A nanobody against the dihydroorotate dehydrogenase electron transfer subunit

The starting design is a 124-residue nanobody that sits with its CDR2 and CDR3 loops against the electron transfer subunit of dihydroorotate dehydrogenase from Eubacteriales. Every structure and binding outcome here is a computational prediction, and none has been measured.

The target sequence, possibly a single domain of the protein: MRKTIFTLERTRQLAGDVWELTLAGDTSAVTAPGQFVNLELPGKFLRRPISVCGWDGGSLTLLVKEAGAGTRELVRLPEGTKLDTLTGLGNGFDVSAAPEGAVLVGGGIGIAPLYGLAKRMLEAGRKPAAVLGFRSGEDAFYLEEFAALGLELRPASEDGSLGTKGFVTDALKNLPDCRYVLACGPAPMLRAV

The starting nanobody, numbered sequentially rather than by an antibody scheme: QVQLQESGGGLVQAGGSLRLSCAASGRSLSNYATGWFRQAPGKEREFVAAIRPIVDFTYDADSVKGRFAISRDNAKNTVYLQMNSLKPEDTAVYYCAASRPSGRLRREEVYNYWGQGTQVTVSS

Folding the sequences together gives this model.
Amino acid sequence: MRKTIFTLERTRQLAGDVWELTLAGDTSAVTAPGQFVNLELPGKFLRRPISVCGWDGGSLTLLVKEAGAGTRELVRLPEGTKLDTLTGLGNGFDVSAAPEGAVLVGGGIGIAPLYGLAKRMLEAGRKPAAVLGFRSGEDAFYLEEFAALGLELRPASEDGSLGTKGFVTDALKNLPDCRYVLACGPAPMLRAV
Amino acid sequence: QVQLQESGGGLVQAGGSLRLSCAASGRSLSNYATGWFRQAPGKEREFVAAIRPIVDFTYDADSVKGRFAISRDNAKNTVYLQMNSLKPEDTAVYYCAASRPSGRLRREEVYNYWGQGTQVTVSS
């Protein structure tokens, strides 16, 4: 656990209510994919933890969904803003426990920690498949980022405009040898998996 | 910087076809989403079609669905708009635009780079 100053270097809108934030700072306390951070905005503390999407050599990537006043303020901060950031929160995912051929199932913002997990699995020589679910293809984000990792990618959308029509479970039916599933997303998705 | 140049516009009779091209220079379009917009005289600029990089997901305006098709040729660094079954109401200046991938590619404000446009005129 470490509290240190990060600099907001870039903010990029990914969908109507989802932004990618790139912060520069001391990432040494981030040790596992699926960990989260707490941010202190100028003059206040954010109440909602934000999952780590990725980290590398002093660069921290977060995907932020607008969920209230704090997150709306966060995604509108100017580039160059200094943010006191608490890192090293949560246990994260145990990459060593995820076998070759694992299927990562993500819905909505739950995709963020799975991106970091997928990268770490690939670095460890274990290639996952990913099933990413959205309401519509217009709500989809991070597809290109996942595809660039070179893993098998199966998008799903409830309205059928992108990938498999239906829930993530419908897209799972098309994957052979689905022996291990790790899911991150809203409760209805988790119950169906 | 991405620099975009449209070509392929012109005069065509109703029911005819045209293929617009958007050639990019400066950078490869392989990592950019690319869209087509159009502006008829006296109207606001409106979305026509877009294509995401890498995964080739495409978006179409309802008014052109089934008649227009967007495609990409990365080797030529060019995006195409195939326009079939043209109607007089398709008459407009057509603009090519590019941006980093976004989930809001129907919105003109997400695009950072724009071509100068090419005129398409459909006679009845």

CDR2 gathers around the target's helical residues L143 and E144, and reaches across to G137, E138, S161 and L162. CDR3 runs beside a strand carrying the target's R10, R12, L14 and A15, and also touches both glutamates. Each mutant is built on the best design so far, called the reference, and compared with it. Mutated residues always belong to the nanobody, and their contact partners to the target.

The first mutant combines R52→S, F57→Y and R100→K. In the reference, R52 forms a salt bridge with E144, F57 rests on G137, S161 and L162, and R100 lies near the similarly charged R10 and R12. This is probably a much worse binder, and it has no reliable pose. Serine cannot replace the salt bridge, which may matter more than the two conservative swaps.

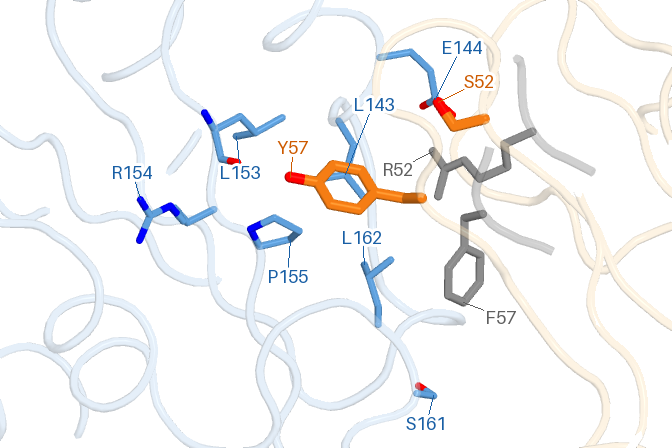
F57→Y and R52→S near the target's L143, E144, S161 and L162, with old side chains in gray, new ones in orange and target residues in blue. In every panel, a dashed line is a polar contact in that particular model; a bond that most other predictions lack is treated as absent in the text.

Next, R52→S comes with I54→M and P101→E. All three original residues touch E144, and the backbone of P101 also hydrogen bonds to R12. The prediction is a steep decline from the reference, with no dependable placement. Losing R52 is the shared suspect so far, though the other mutations could contribute.

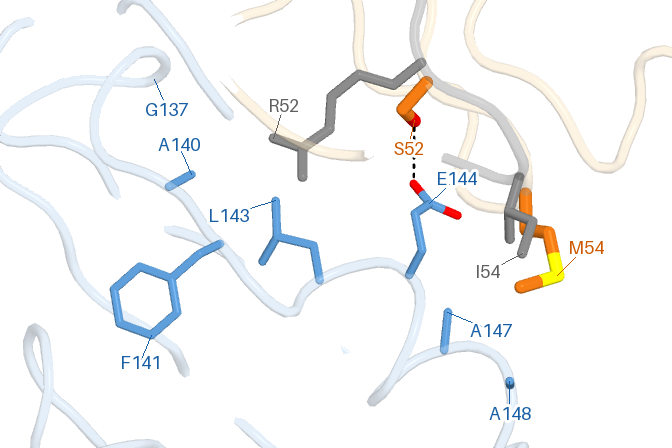
R52→S and I54→M beside the target's A140, L143 and E144.

R52→L, G103→K and R104→T alter the bridge to E144, a glycine whose backbone bonds to that of L14, and an arginine lying against A15 and G16. Predicted affinity is greatly reduced, and the binding mode is uncertain. Leucine offers a carboxylate neither charge nor hydrogen bonds, which could explain part of the loss.

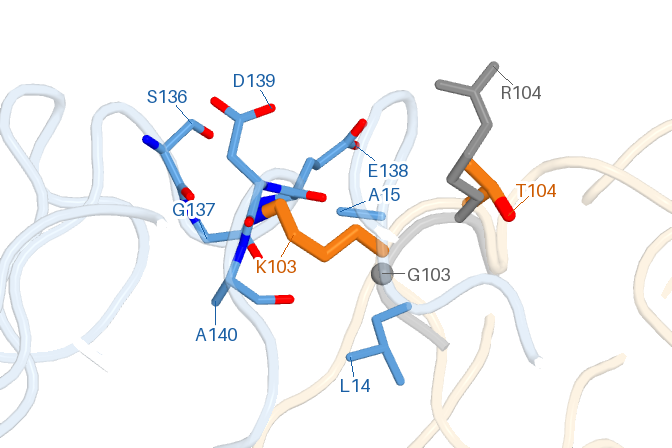
G103→K and R104→T, overlaid on the reference pose near the target's L14, A15 and E138.

Y59→D and R106→S replace two residues that lean on E138, the arginine also forming a salt bridge with it. The result is probably a worse binder, with no trustworthy pose. Removing a positive partner while adding a negative neighbor plausibly makes E138 harder to accommodate.

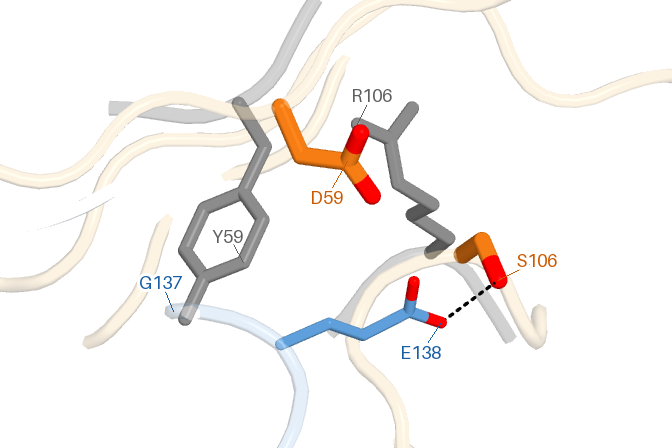
Y59→D and R106→S with the target's G137 and E138.

F57→M and P101→F exchange the ring covering G137, S161 and L162 and the proline between R12 and E144. The model predicts a decline and cannot place the nanobody confidently. Methionine may cover the patch less well than a flat ring, or phenylalanine may suit the charged surroundings of position 101 poorly.

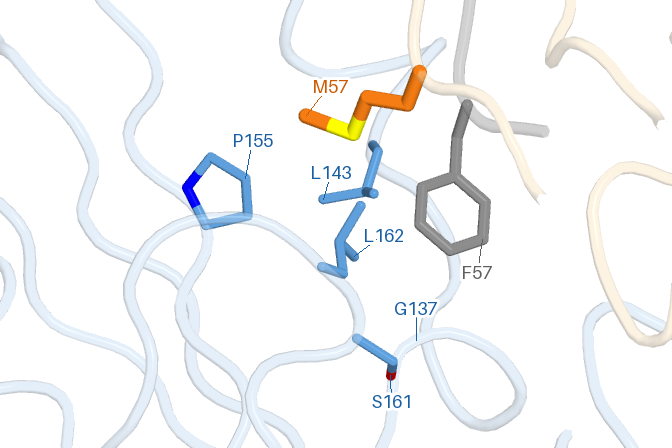
F57→M among the target's G137, L143, S161 and L162.

P53→N and V55→W change the CDR2 residues that touch E144 and L143, respectively. Expected affinity is reduced, and no convincing pose emerges. Tryptophan may be too large for the space valine occupies, but the two mutations cannot be separated.

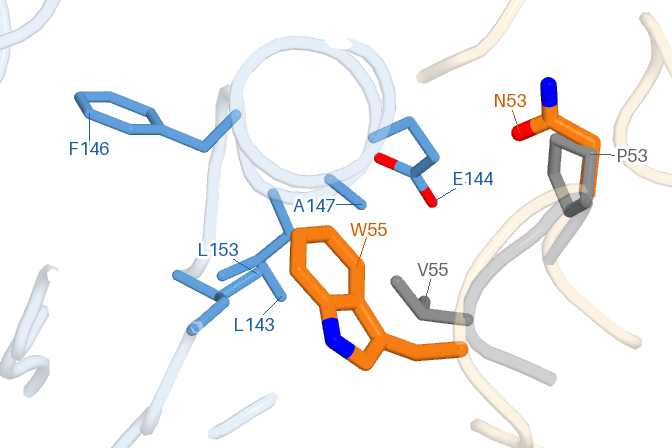
V55→W and P53→N, overlaid on the reference pose by the target's L143, E144 and A147.

R52→H and P101→G replace the arginine paired with E144 and the proline bonded to R12. This mutant probably binds far worse, and its position is unresolved. Histidine is shorter than arginine and mostly uncharged at neutral pH, while glycine may loosen a loop that proline restrains.

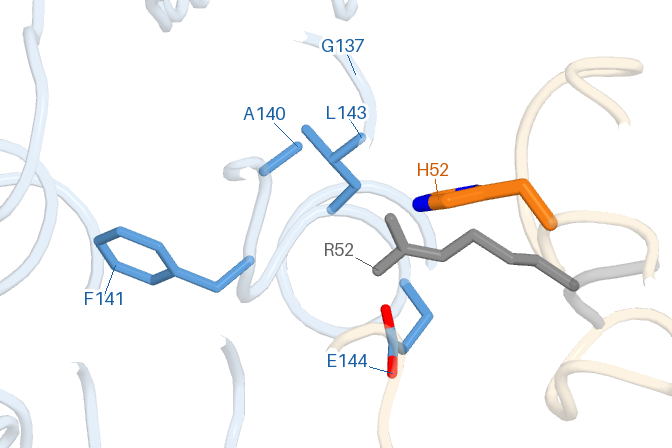
R52→H near the target's A140, F141 and E144.

R52→K, Y59→R and R104→N act on the contacts with E144, E138 and the A15–G16 pair, in that order. A sharp decline is predicted, without a credible pose. Lysine keeps the charge at 52 but lacks arginine's broad, hydrogen-bonding guanidinium group. That difference could matter, as could either accompanying mutation.

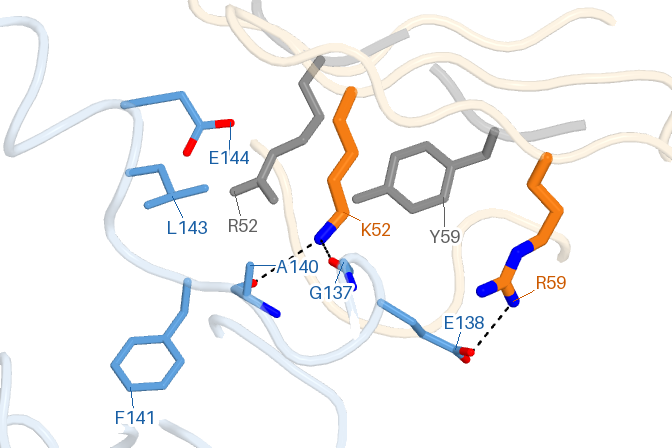
R52→K and Y59→R near the target's E138 and E144.

R52→Y is paired with P101→E, changing the salt bridge to E144 and the proline that touches both E144 and R12. Computed affinity is much reduced, and the docking is uncertain. The pair removes a positive charge and adds a negative one around E144, a possible source of trouble.

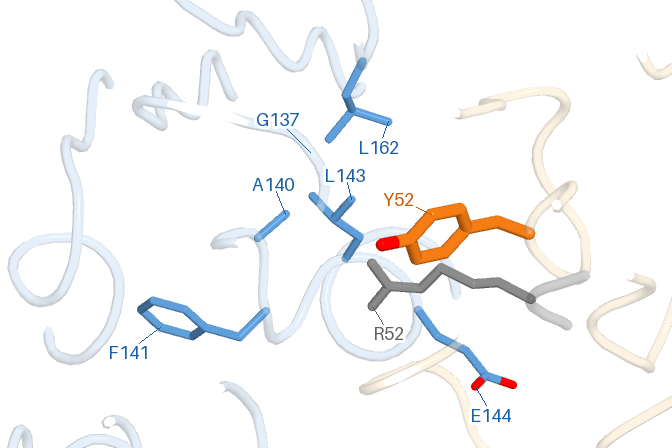
R52→Y beside the target's A140, L143 and E144.

R52→K, P53→L and G103→H replace two contacts with E144 and the glycine paired with the backbone of L14. This is probably a worse binder, again lacking a reliable pose. Both mutants with lysine at 52 have now fallen behind, hinting that charge alone is insufficient there.

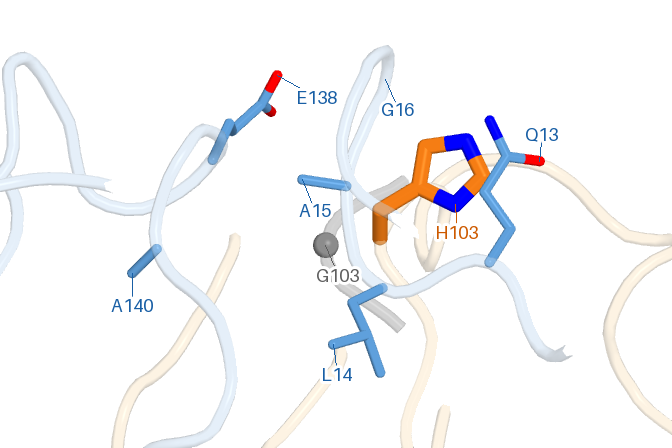
G103→H near the target's Q13, L14 and A15.

R52→I and Y59→N alter the partners of E144 and E138. The forecast is a large decline from the reference, with no settled binding mode. Isoleucine cannot pair with an acid and asparagine offers less surface than tyrosine, so both contacts may suffer.

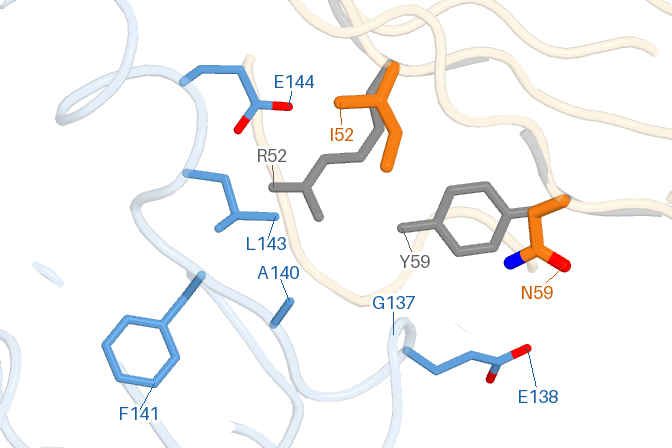
R52→I and Y59→N, overlaid on the reference pose near the target's E138 and E144.

I54→D and P101→M change two residues resting on E144, the proline also bonding to R12. Modelled affinity is reduced, and the pose is doubtful. Aspartate would put one negative charge beside another, a plausible cost, while methionine's effect is unclear.

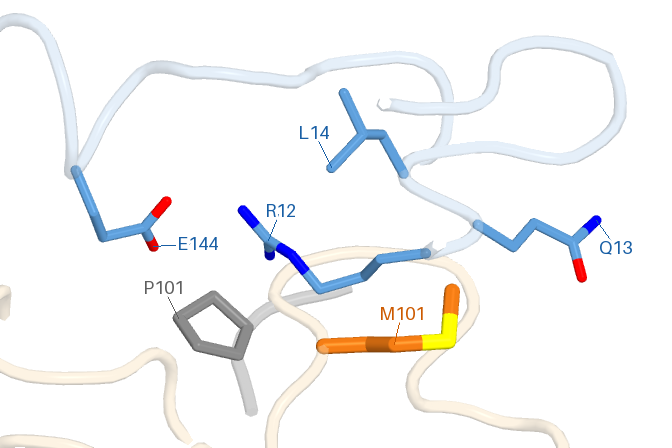
P101→M, overlaid on the reference pose among the target's R12, L14 and E144.

P101→E and G103→H replace the residues whose backbones hydrogen bond to R12 and L14. This is probably a better binder, and it becomes the reference, with both mutations carried forward.

E101 forms salt bridges with R10 and R12. H103 packs against L14 and F141 and hydrogen bonds to the backbone of Y142. Elsewhere in CDR3, S102 gains a hydrogen bond to E144, R100 no longer sits close to R10, and R104 leaves A15 and G16. The loop seems to benefit from trading backbone bonds for complementary side chains, though neither mutation can take sole credit. Both appeared earlier in losing mutants, always with R52 replaced, so those losses may say more about R52.

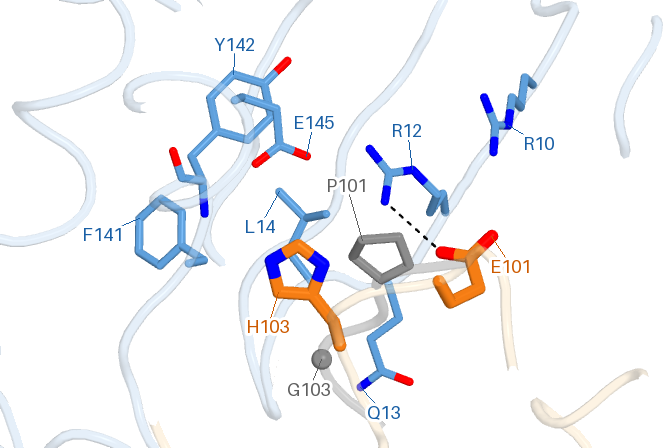
G103→H and P101→E with the target's R10, R12, L14, F141 and Y142, showing the old binder overlaid on the new pose.

I54→L and V55→I adjust the small hydrophobic residues touching E144 and L143. The prediction is an improvement, and both join the reference. L54 stays against E144, while I55 reaches E144 and L162 as well as L143. Modest extra bulk may fill this surface where tryptophan was perhaps excessive, although leucine could also contribute.

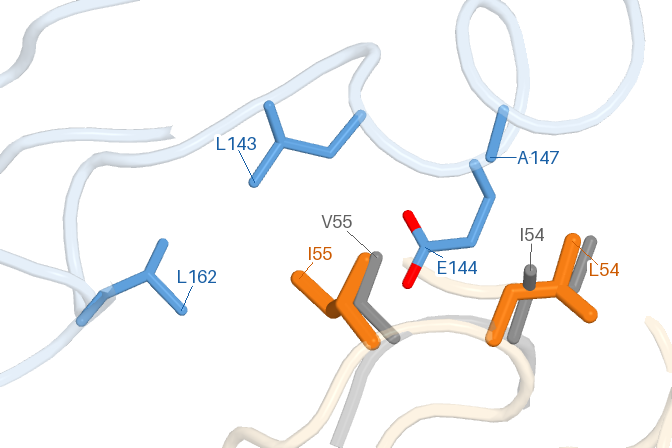
V55→I and I54→L against the target's L143, E144 and L162.

F57→I and S102→K replace the ring that now covers G137, E138, S161 and L162, and the serine hydrogen bonded to E144. Predicted affinity drops steeply, and no dependable pose remains. Branched isoleucine may fit the patch poorly, and lysine may be too long to reproduce serine's bond.

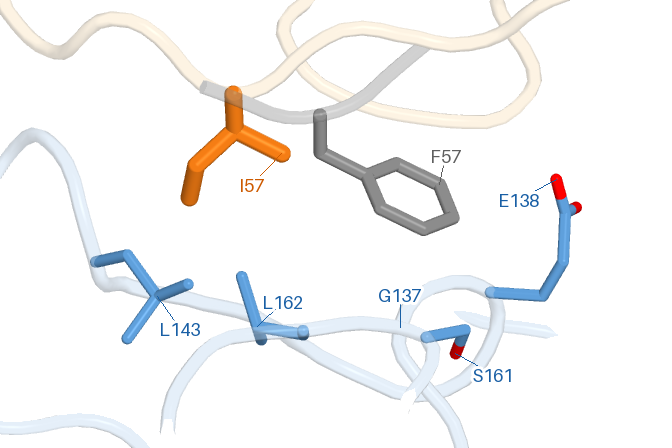
F57→I near the target's G137, E138, S161 and L162.

R52→Y, L54→R and S102→K all change residues touching E144. In this reference, R52 also hydrogen bonds to the backbone of A140. The mutant is probably a worse binder.

Y52 packs on L143 and E144 without either of arginine's polar bonds. R54 and K102 touch E144, yet neither forms a salt bridge with it. The backbones of R54 and I55 bond to E144, Y59 gains G137, and F57 shifts from G137, E138 and S161 toward P155. Positive charge nearby appears to be no substitute for a well-placed arginine.

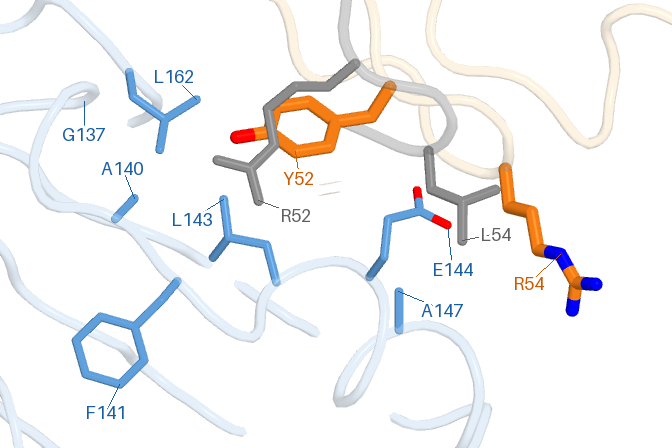
R52→Y and L54→R around the target's A140, L143 and E144.

S102→P and R106→N replace the hydrogen bond donor to E144 and the salt bridge partner of E138. A decline from the reference is expected. P102 still touches E144 but cannot donate a hydrogen bond, N106 makes no lasting contact, and H103 loses a hydrogen bond it has been making to R12. These missing polar links likely account for the drop.

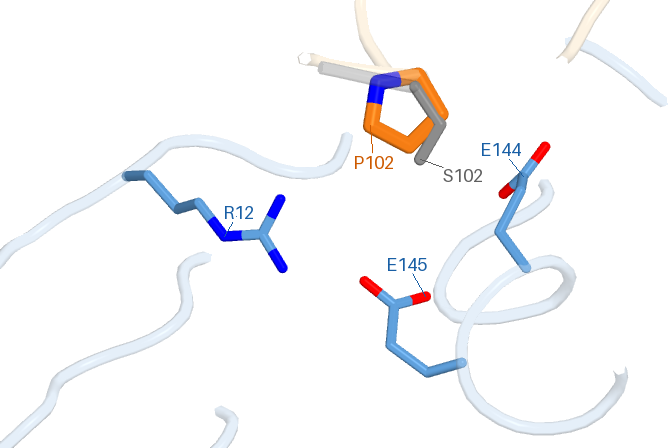
S102→P beside the target's R12, E144 and E145.

P53→M, S102→T and R104→Q change a proline resting on E144, the serine bonded to it, and an arginine now lying against Q13. Predicted affinity is improved, and all three are kept. T102 preserves the hydrogen bond, Q104 still touches Q13, and M53 has no consistent target contact. The contacts do not explain the gain, though they suggest that position 102 accepts a slightly larger hydroxyl side chain.

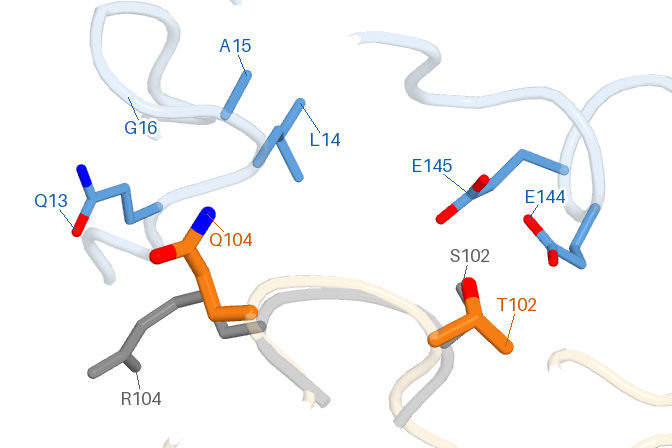
R104→Q and S102→T near the target's Q13, L14 and E144.

That last mutant is the best overall, carrying P53→M, I54→L, V55→I, P101→E, S102→T, G103→H and R104→Q. It is predicted to bind far better than the start, although its modelled interface is only moderately confident.

The final sequence: QVQLQESGGGLVQAGGSLRLSCAASGRSLSNYATGWFRQAPGKEREFVAAIRMLIDFTYDADSVKGRFAISRDNAKNTVYLQMNSLKPEDTAVYYCAASRETHQLRREEVYNYWGQGTQVTVSS

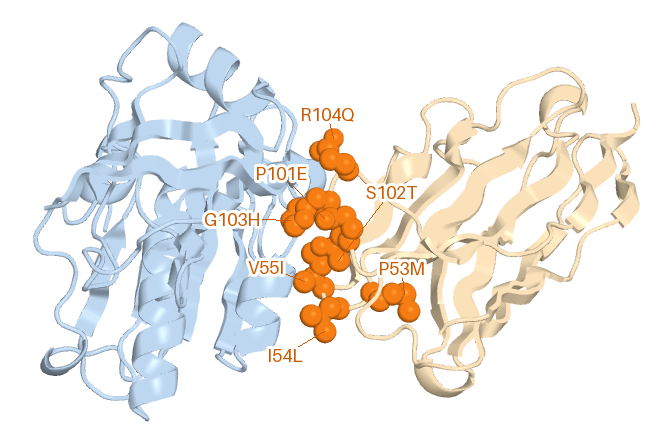
The whole final complex, with the target in pale blue, the nanobody in pale orange and the side chains that differ from the start as orange spheres.

The predictions favor a binder that meets this target's charges with well-placed partners. The target's E144 is central, taking a salt bridge from the nanobody's R52 and a hydrogen bond from serine or threonine at 102. Every mutant that replaces R52 is predicted to bind worse, though none changes it alone. The target's E138 pairs with R106 and packs against Y59. On the target's basic strand, the favored combination is glutamate at 101 facing R12 and histidine at 103, which bonds to R12 and the Y142 backbone while resting on L14 and F141.

Around these polar links, the models prefer medium-sized aliphatic side chains at 54 and 55 against the target's L143 and E144, and phenylalanine at 57 over G137, S161 and L162. Positions 53 and 104 appear more forgiving. The predictions argue against giving up R52, R106, the ring at 57 or the hydroxyl at 102, and against acids at 54 or 59 and a very bulky residue at 55. Because every mutant combines mutations, each of these preferences remains an inference.